# Nanobody mutations at an interface with polyhydroxyalkanoic acid synthase

The target was polyhydroxyalkanoic acid synthase from an unclassified Lysobacter, possibly a single domain of it.

Target sequence: MSHIHLRHAHTFDDAKARAAIDEIAQKLADKLGVVTQWEGNALNFQRSGVQGKIIMHPGELEIDAKLGMLFSAMKSTVESELKRILKDKF

Starting nanobody, numbered sequentially like the target: EVQLVESGGGLVQPGGSLRLSCAASGFTSYDSVMAWFRQAPGKEREGVSGIKTDNGKTYYADSVKGRFTISSDNAKNTVYLQMNSLRPEDTAVYYCARLGFVPLPDGGLSLRDYWGKGTLVTVSS

A model of the two together, with the target as the first chain:
């Protein structure tokens, strides 16, 4: 089992940040096959073998993801794609 | 197109052994895992074992460590699961799967999972 923990700084206000996370949610669904849902100020995302969230903070996002056994084998690729998706929107 | 065909299932007594095979066609050069999953009646499908296609590193669920061994024969594009010391709890349909990344036109990668149709393993007296 592995964890991915990222922080990504930004200058968006809450409304713009939330809109960008909605676009990220669509990309996560398309690229990683996850189902997403908002819970307060966090976007949850999950599929078999992946459980995570994107948490809104003032001026930054916190991303926390837990990887099951088989996705831990591809952790660096998953993390690299998460970073790419974040950079593209923020 | 990736195609996965499992074989080797059957009926075996507790304490016995079986060897499952998964013939694969189609390759990618991207990060991927060949894996075995199983689904018992009334239960969710669970990961059993996996092998990284680039470096051969192996992964096992705690419930099978020491009893099951995953291996590959790259010349035959085949992955094996040697199952020893079988228990009634190991009764399930066993699926071969490939979890891997494929390129997208936009330059990114997308995760794809490919599944075989499954092979039944029954462990019973």
């Amino acid at each position: 089992m592995s964890h991915i923990h990222l922080r990504h700084a930004h200058t968006f206000d809450d409304a713009k940040a939330r809109a960008a996370i909605d676009e990220i949610a669509q990309k996560l669904a398309d690229k990683l096959g996850v189902v997403t849902q908002w819970e307060g100020n966090a976007l949850n995302f999950q599929r078999s073998g992946v459980q995570g969230k994107i948490i809104m903070h003032p001026g930054e996002l916190e991303i926390d993801a837990k990887l099951g056994m088989l996705f831990s084998a591809m952790k660096s690729t998953v993390e690299s794609e998460l970073k790419r998706i974040l950079k593209d929107k923020f | 197109e990736v195609q996965l065909v499992e074989s080797g299932g059957g009926l075996v007594q507790p304490g016995g052994s079986l060897r499952l095979s998964c013939a694969a066609s189609g390759f990618t050069s991207y990060d991927s895992v060949m894996a075995w999953f199983r689904q018992a009646p009334g239960k969710e499908r669970e990961g059993v074992s996996g092998i990284k296609t680039d470096n051969g590193k192996t992964y096992y669920a705690d419930s099978v460590k020491g009893r099951f061994t995953i291996s590959s024969d790259n010349a035959k594009n085949t992955v094996y699961l040697q199952m020893n010391s079988l228990r009634p709890e190991d009764t399930a349909v066993y699926y071969c799967a490939r979890l891997g990344f494929v390129p997208l036109p936009d330059g990114g990668l997308s995760l794809r999972d490919y599944w075989g149709k499954g092979t039944l393993v029954t462990v019973s007296s």

All structures and binding outcomes here are predictions from modeled interfaces, not measurements.

## The CDR loops along the target's helices

The first candidate had glutamine in place of the binder's Tyr59, in CDR2, and its predicted binding was much weaker than that of the starting design, which remained the incumbent. Tyrosine had rested against target Met69 and Ala73, whereas glutamine only grazed them and Ser72. Binder Lys52 also lost its hydrogen bond to the backbone of target Ala73. New packing by binder Val33 and Leu99 apparently could not replace the broad aromatic ring.

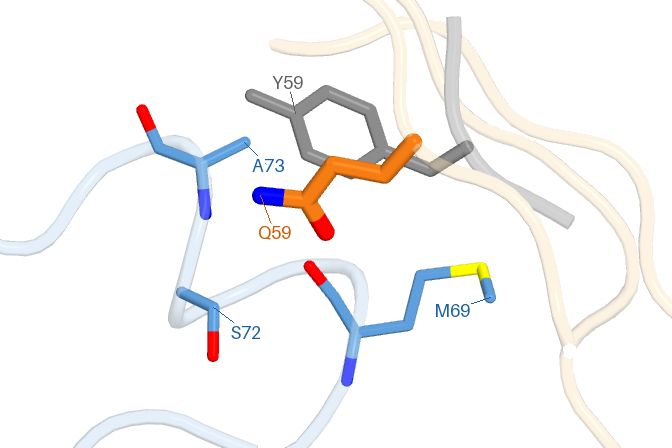
Glutamine in place of Tyr59 near target Met69, Ser72 and Ala73, with the old side chain gray, the new one orange and target residues blue. The close-ups each come from a single predicted structure, whose polar contacts are dashed; the discussion ignores those that don't recur across predictions.

Serine in place of Val33 in CDR1, together with aspartate in place of Phe101 in CDR3, made predicted binding much weaker. Valine had touched target Met74, and phenylalanine had covered target Leu32, Met74, Thr77 and Val78. Polar replacements plausibly suited this largely nonpolar patch poorly, but the complex could not be modeled reliably, and the two effects could not be separated.

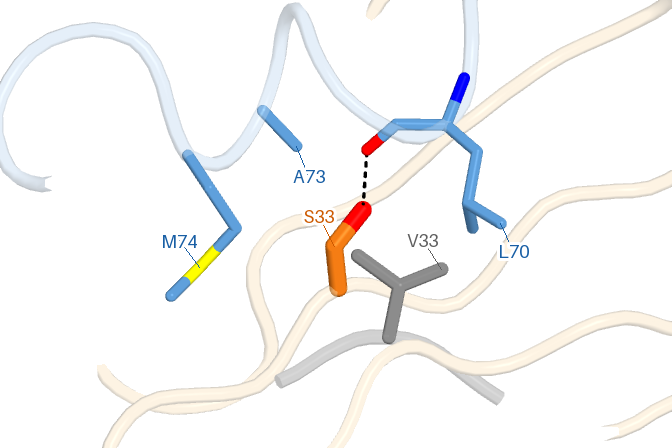
Serine in place of Val33, with target Leu70, Ala73 and Met74.

With threonine in place of Leu99 in CDR3, predicted binding was weaker. Leucine had packed against target Leu70. Threonine met target Met74 instead, while binder Val33 took up contact with Leu70. The shorter, more polar side chain was probably a poorer partner for these hydrophobic residues.

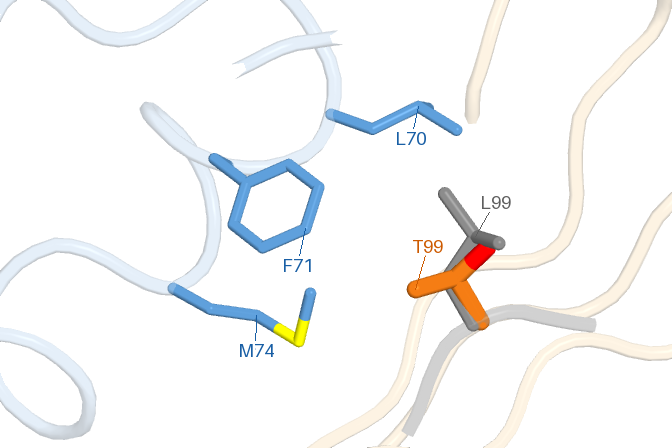
Threonine in place of Leu99, with target Leu70, Phe71 and Met74.

Leucine in place of Asp31 in CDR1 weakened predicted binding. Aspartate had lain against target Met74 and Thr77 and formed a hydrogen bond with the latter. Leucine, whose side chain cannot make that bond, only brushed Thr77, and binder Leu109 stopped packing against target Glu81. The position appeared to need a polar partner for the threonine.

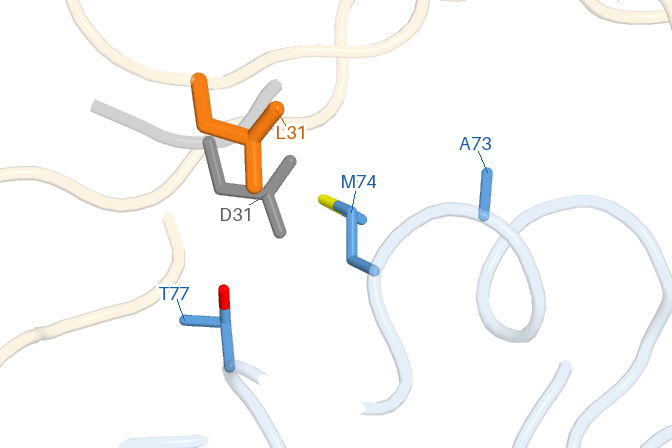
Leucine in place of Asp31, with target Ala73, Met74 and Thr77.

The candidate with phenylalanine in place of Leu109 in CDR3 was predicted to bind more weakly. The backbone hydrogen bond to target Glu81 survived, but the packing against it did not. Binder Asp106 also gave up its salt bridge with target Lys31, gaining a backbone hydrogen bond to target Arg84. The rigid ring may have shifted the loop.

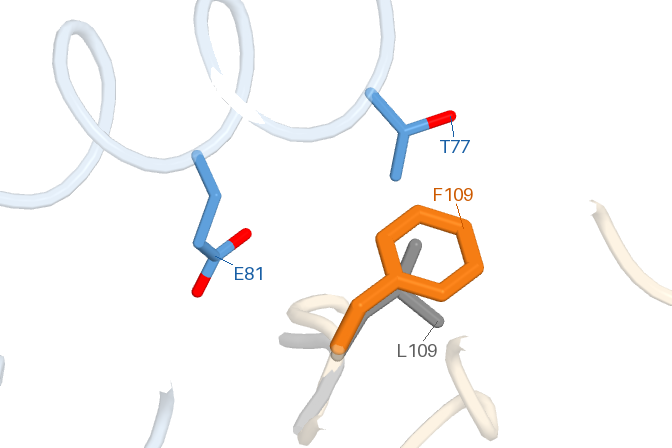
Phenylalanine in place of Leu109, with target Thr77 and Glu81.

Tryptophan in place of Phe101 left predicted binding about the same. The larger ring covered the same target residues, Leu32, Met74, Thr77 and Val78, and binder Leu99 added contacts with target Phe71 and Met74. The site seemed to accept extra bulk without rewarding it, and the starting design stayed the incumbent.

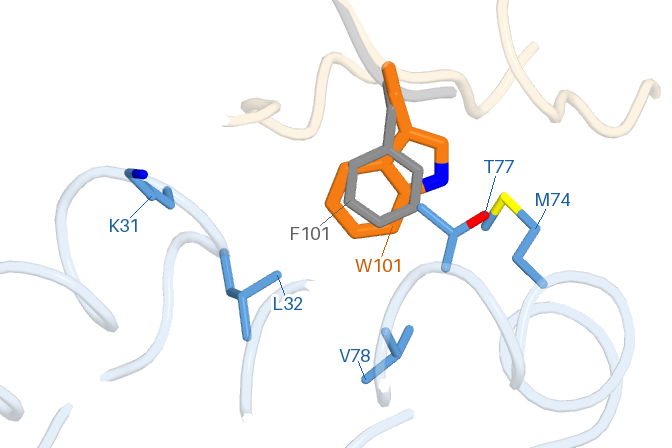
Tryptophan in place of Phe101, with target Lys31, Leu32, Met74, Thr77 and Val78.

## CDR3 and the surface around target Lys31 and Glu81

Lysine in place of Leu109, combined with alanine in place of Ser110, gave stronger predicted binding, and this candidate became the incumbent. Lysine kept both the backbone hydrogen bond and the packing with target Glu81, though it formed no salt bridge. Serine had grazed target Asp30 and Lys31, and alanine grazed only Lys31. Binder Asp106 gained a backbone hydrogen bond to target Arg84. These small shifts did not reveal which mutation mattered.

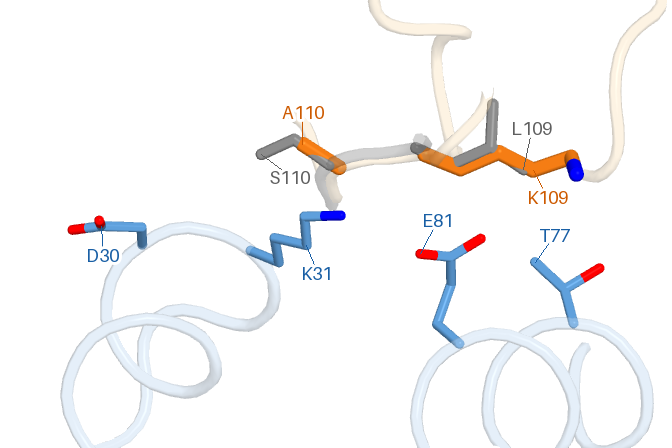
Lysine in place of Leu109 and alanine in place of Ser110, with target Asp30, Lys31, Thr77 and Glu81.

Valine in place of Tyr30 in CDR1, with leucine restored in place of Lys109, produced no clear change in predicted binding. Neither residue at position 30 contacted the target consistently, and leucine engaged target Glu81 as lysine had. This suggested that the positive charge was dispensable, although the paired mutation left some doubt. The incumbent kept Tyr30 and Lys109.

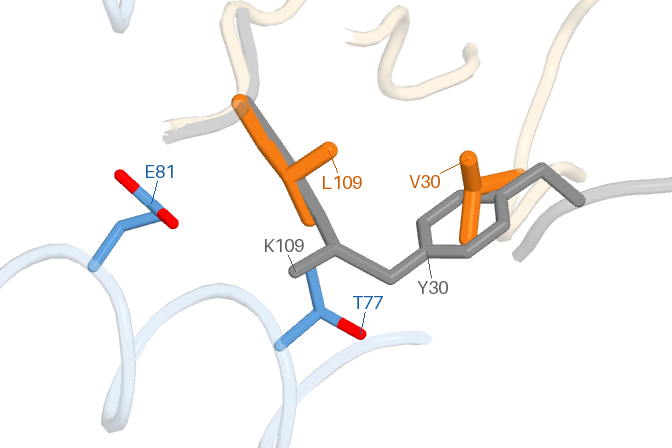
Leucine in place of Lys109, from the candidate also carrying valine in place of Tyr30, with target Thr77 and Glu81.

Predicted binding weakened with methionine in place of Asp106 in CDR3. Aspartate had formed a salt bridge with target Lys31 and a backbone hydrogen bond to target Arg84, while methionine made no lasting contact. An uncharged side chain presumably had little to offer these basic residues.

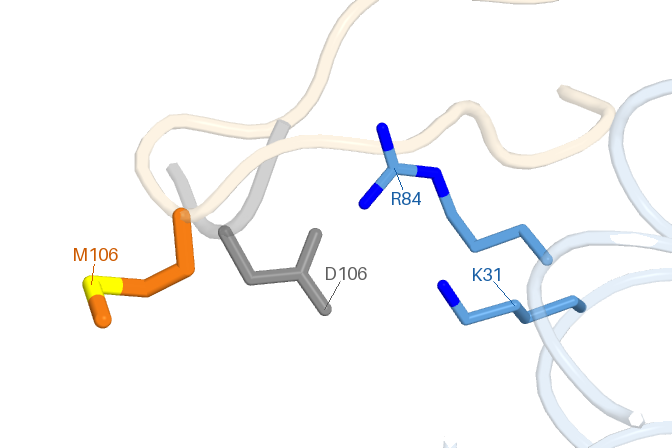
Methionine in place of Asp106, with target Lys31 and Arg84.

Tyrosine in place of Phe101 resulted in weaker predicted binding. Of the four target residues under the phenylalanine, only Thr77 stayed in contact. Binder Val33 and Leu99 gained packing, but binder Lys52, Tyr59 and Asp106 lost their respective contacts with target Met74, Met69 and Lys31. Since tryptophan had been tolerated, the likely difficulty was the hydroxyl at the ring's tip rather than overall size.

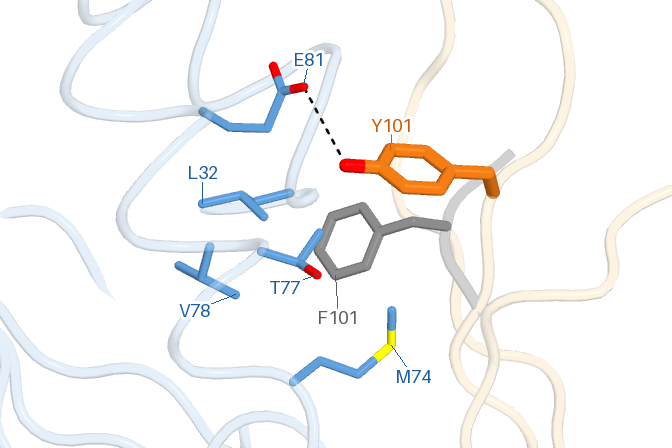
Tyrosine in place of Phe101, with target Leu32, Met74, Thr77, Val78 and Glu81.

Threonine in place of Lys109 made little difference to predicted binding and was not kept. It retained the backbone hydrogen bond to target Glu81 and traded packing for a second hydrogen bond, while binder Lys52 lost contact with target Met74. Position 109 thus seemed to tolerate quite different nonaromatic side chains.

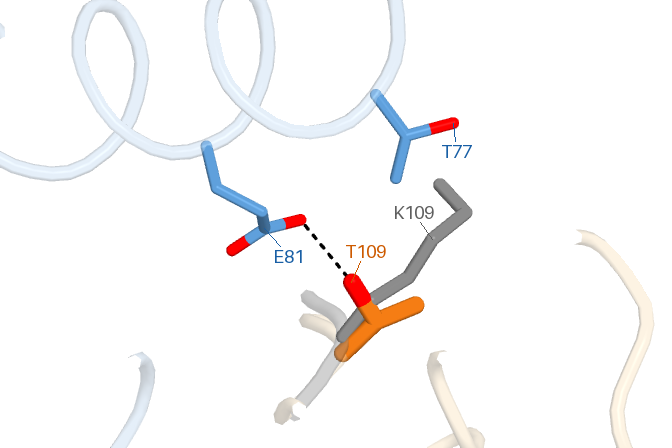
Threonine in place of Lys109, with target Thr77 and Glu81.

With threonine in place of Leu104 in CDR3, predicted binding was stronger, and the mutation joined the incumbent. Leucine had simply leaned on target Lys31, whereas threonine formed a hydrogen bond with it. A small hydroxyl-bearing residue probably suited the charged lysine better than a hydrocarbon side chain did.

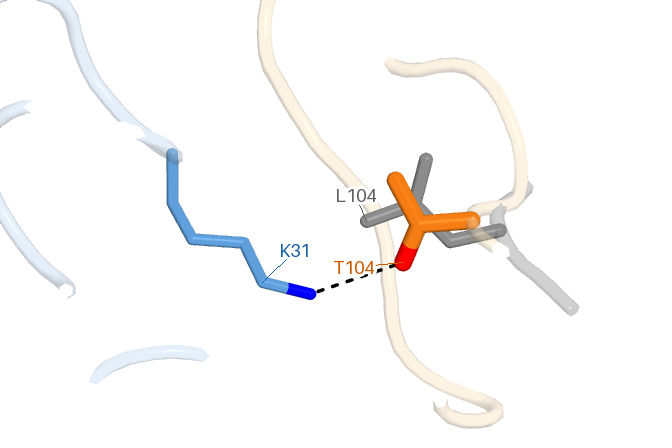
Threonine in place of Leu104, with target Lys31.

The candidate with glutamate in place of Pro103 in CDR3 roughly matched the incumbent in predicted binding and was set aside. Neither residue made a consistent target contact, so the added charge apparently found no partner. Binder Lys109 stopped packing against target Glu81 at no evident cost.

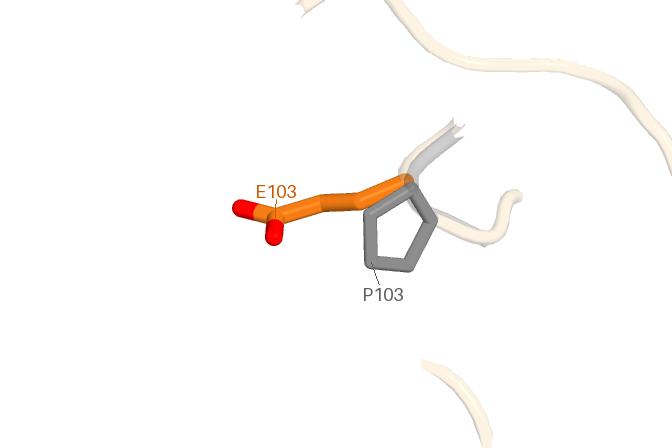
Glutamate in place of Pro103, with no target residue near enough to be drawn.

Isoleucine in place of Asp106 led to weaker predicted binding. In this incumbent, aspartate formed salt bridges with target Lys27 and Lys31. Isoleucine lost both and only skimmed target Arg84, and a new backbone hydrogen bond from binder Gly107 to target Lys31 did not compensate. As with methionine, the missing negative charge was the likely cause.

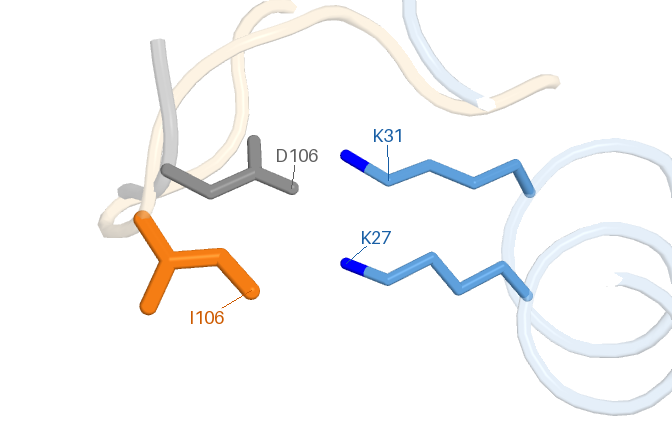
Isoleucine in place of Asp106, with target Lys27 and Lys31.

Predicted binding was essentially unchanged with valine in place of Ala110, so alanine stayed. Alanine by now packed against target Lys31, and valine did the same, its additional carbons reaching no new partner.

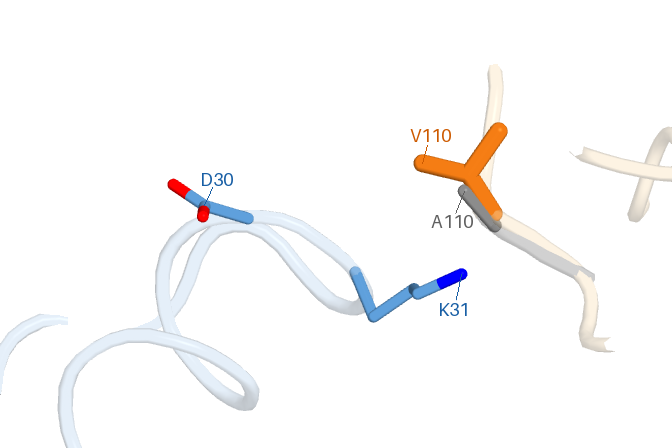
Valine in place of Ala110, with target Asp30 and Lys31.

## The hydrophobic surface around target Leu70 and Met74

Glycine in place of Val33 made predicted binding weaker. Valine's contact with target Met74 disappeared, and glycine only grazed target Leu70. Binder Ala35 and the framework residue Phe37 also lost their packing against Leu70, suggesting that valine helped to seat this whole face of the nanobody.

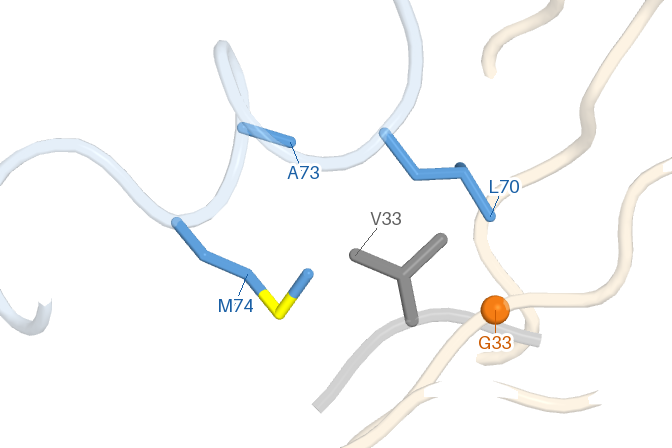
Glycine in place of Val33, with target Leu70, Ala73 and Met74.

Tyrosine in place of Leu111 in CDR3 strengthened predicted binding and was carried forward. The hydrogen bond between this residue's backbone and that of target Lys31 persisted. In the incumbent, leucine had packed only against target Phe71, whereas tyrosine also reached target Leu32, Arg47 and Met74, and binder Leu99 gained contact with Met74. The ring probably filled space that leucine had left open.

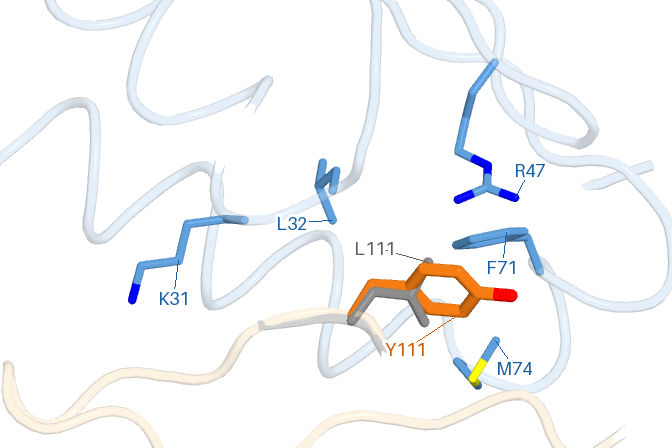
Tyrosine in place of Leu111, with target Lys31, Leu32, Arg47, Phe71 and Met74.

Glutamine in place of Tyr59, paired with aspartate in place of Phe101, gave much weaker predicted binding, and neither was kept. Position 59 moved from target Met69 and Ala73 to Leu70. Aspartate touched target Ala73 and formed a hydrogen bond with Thr77, but abandoned Leu32, Met74 and Val78. Binder Val33, Ala35 and Lys52 lost contacts, Phe37 and Leu99 met target Phe71, and binder Asp106 came close to the like-charged target Glu81. The interface appeared to have slipped. Glutamine alone had already been very costly, so the aspartate's share was uncertain.

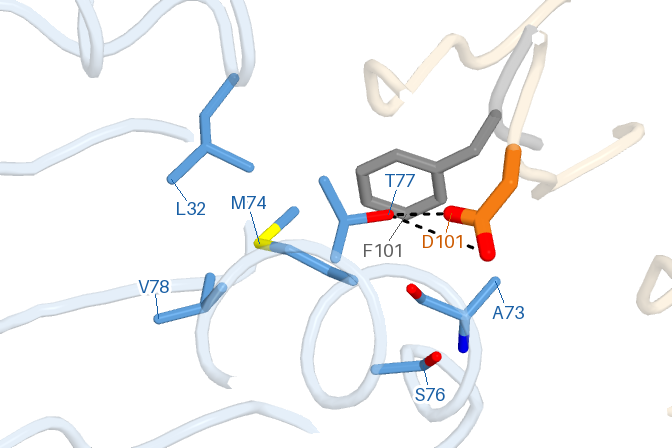
Aspartate in place of Phe101, with target Leu32, Ala73, Met74, Ser76, Thr77 and Val78.

## The resulting interface

The best design carried threonine in place of Leu104, lysine in place of Leu109, alanine in place of Ser110 and tyrosine in place of Leu111. Its interface was modeled with confidence, and its predicted binding was much stronger than that of the starting design.

Final sequence: EVQLVESGGGLVQPGGSLRLSCAASGFTSYDSVMAWFRQAPGKEREGVSGIKTDNGKTYYADSVKGRFTISSDNAKNTVYLQMNSLRPEDTAVYYCARLGFVPTPDGGKAYRDYWGKGTLVTVSS

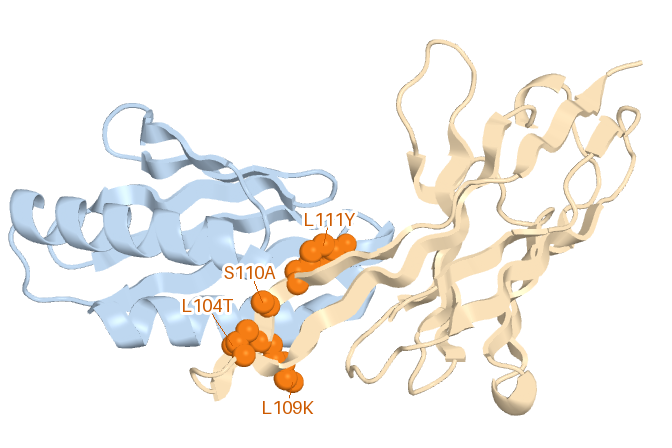
The whole final complex, with the target pale blue, the binder pale orange and the side chains that differ from the start as orange spheres.

The predictions favored a binder that covered the target's hydrophobic surface, formed by Leu32, Met69, Leu70, Phe71, Ala73, Met74 and Val78. On the binder, this meant tyrosine at 59 and 111, phenylalanine or tryptophan at 101, and the aliphatic Val33 and Leu99. Binder Ala35 and Phe37 also met target Leu70 but were never varied.

Around that core, the predictions favored matched polar partners: binder Asp31 for target Thr77, and binder Thr104 and Asp106 for target Lys31. The untested bonds from binder Lys52 to the backbone of target Ala73, and from binder Asp113 to target Arg47, remained in the final model. Binder positions 109 and 111 supplied backbone hydrogen bonds to target Glu81 and Lys31, respectively. Positions 103, 109 and 110, and probably 30, allowed some latitude.

The predictions disfavored smaller or more polar residues at binder positions 33, 59 and 99, tyrosine and probably aspartate at 101, phenylalanine at 109, and hydrophobic replacements for Asp31 or Asp106.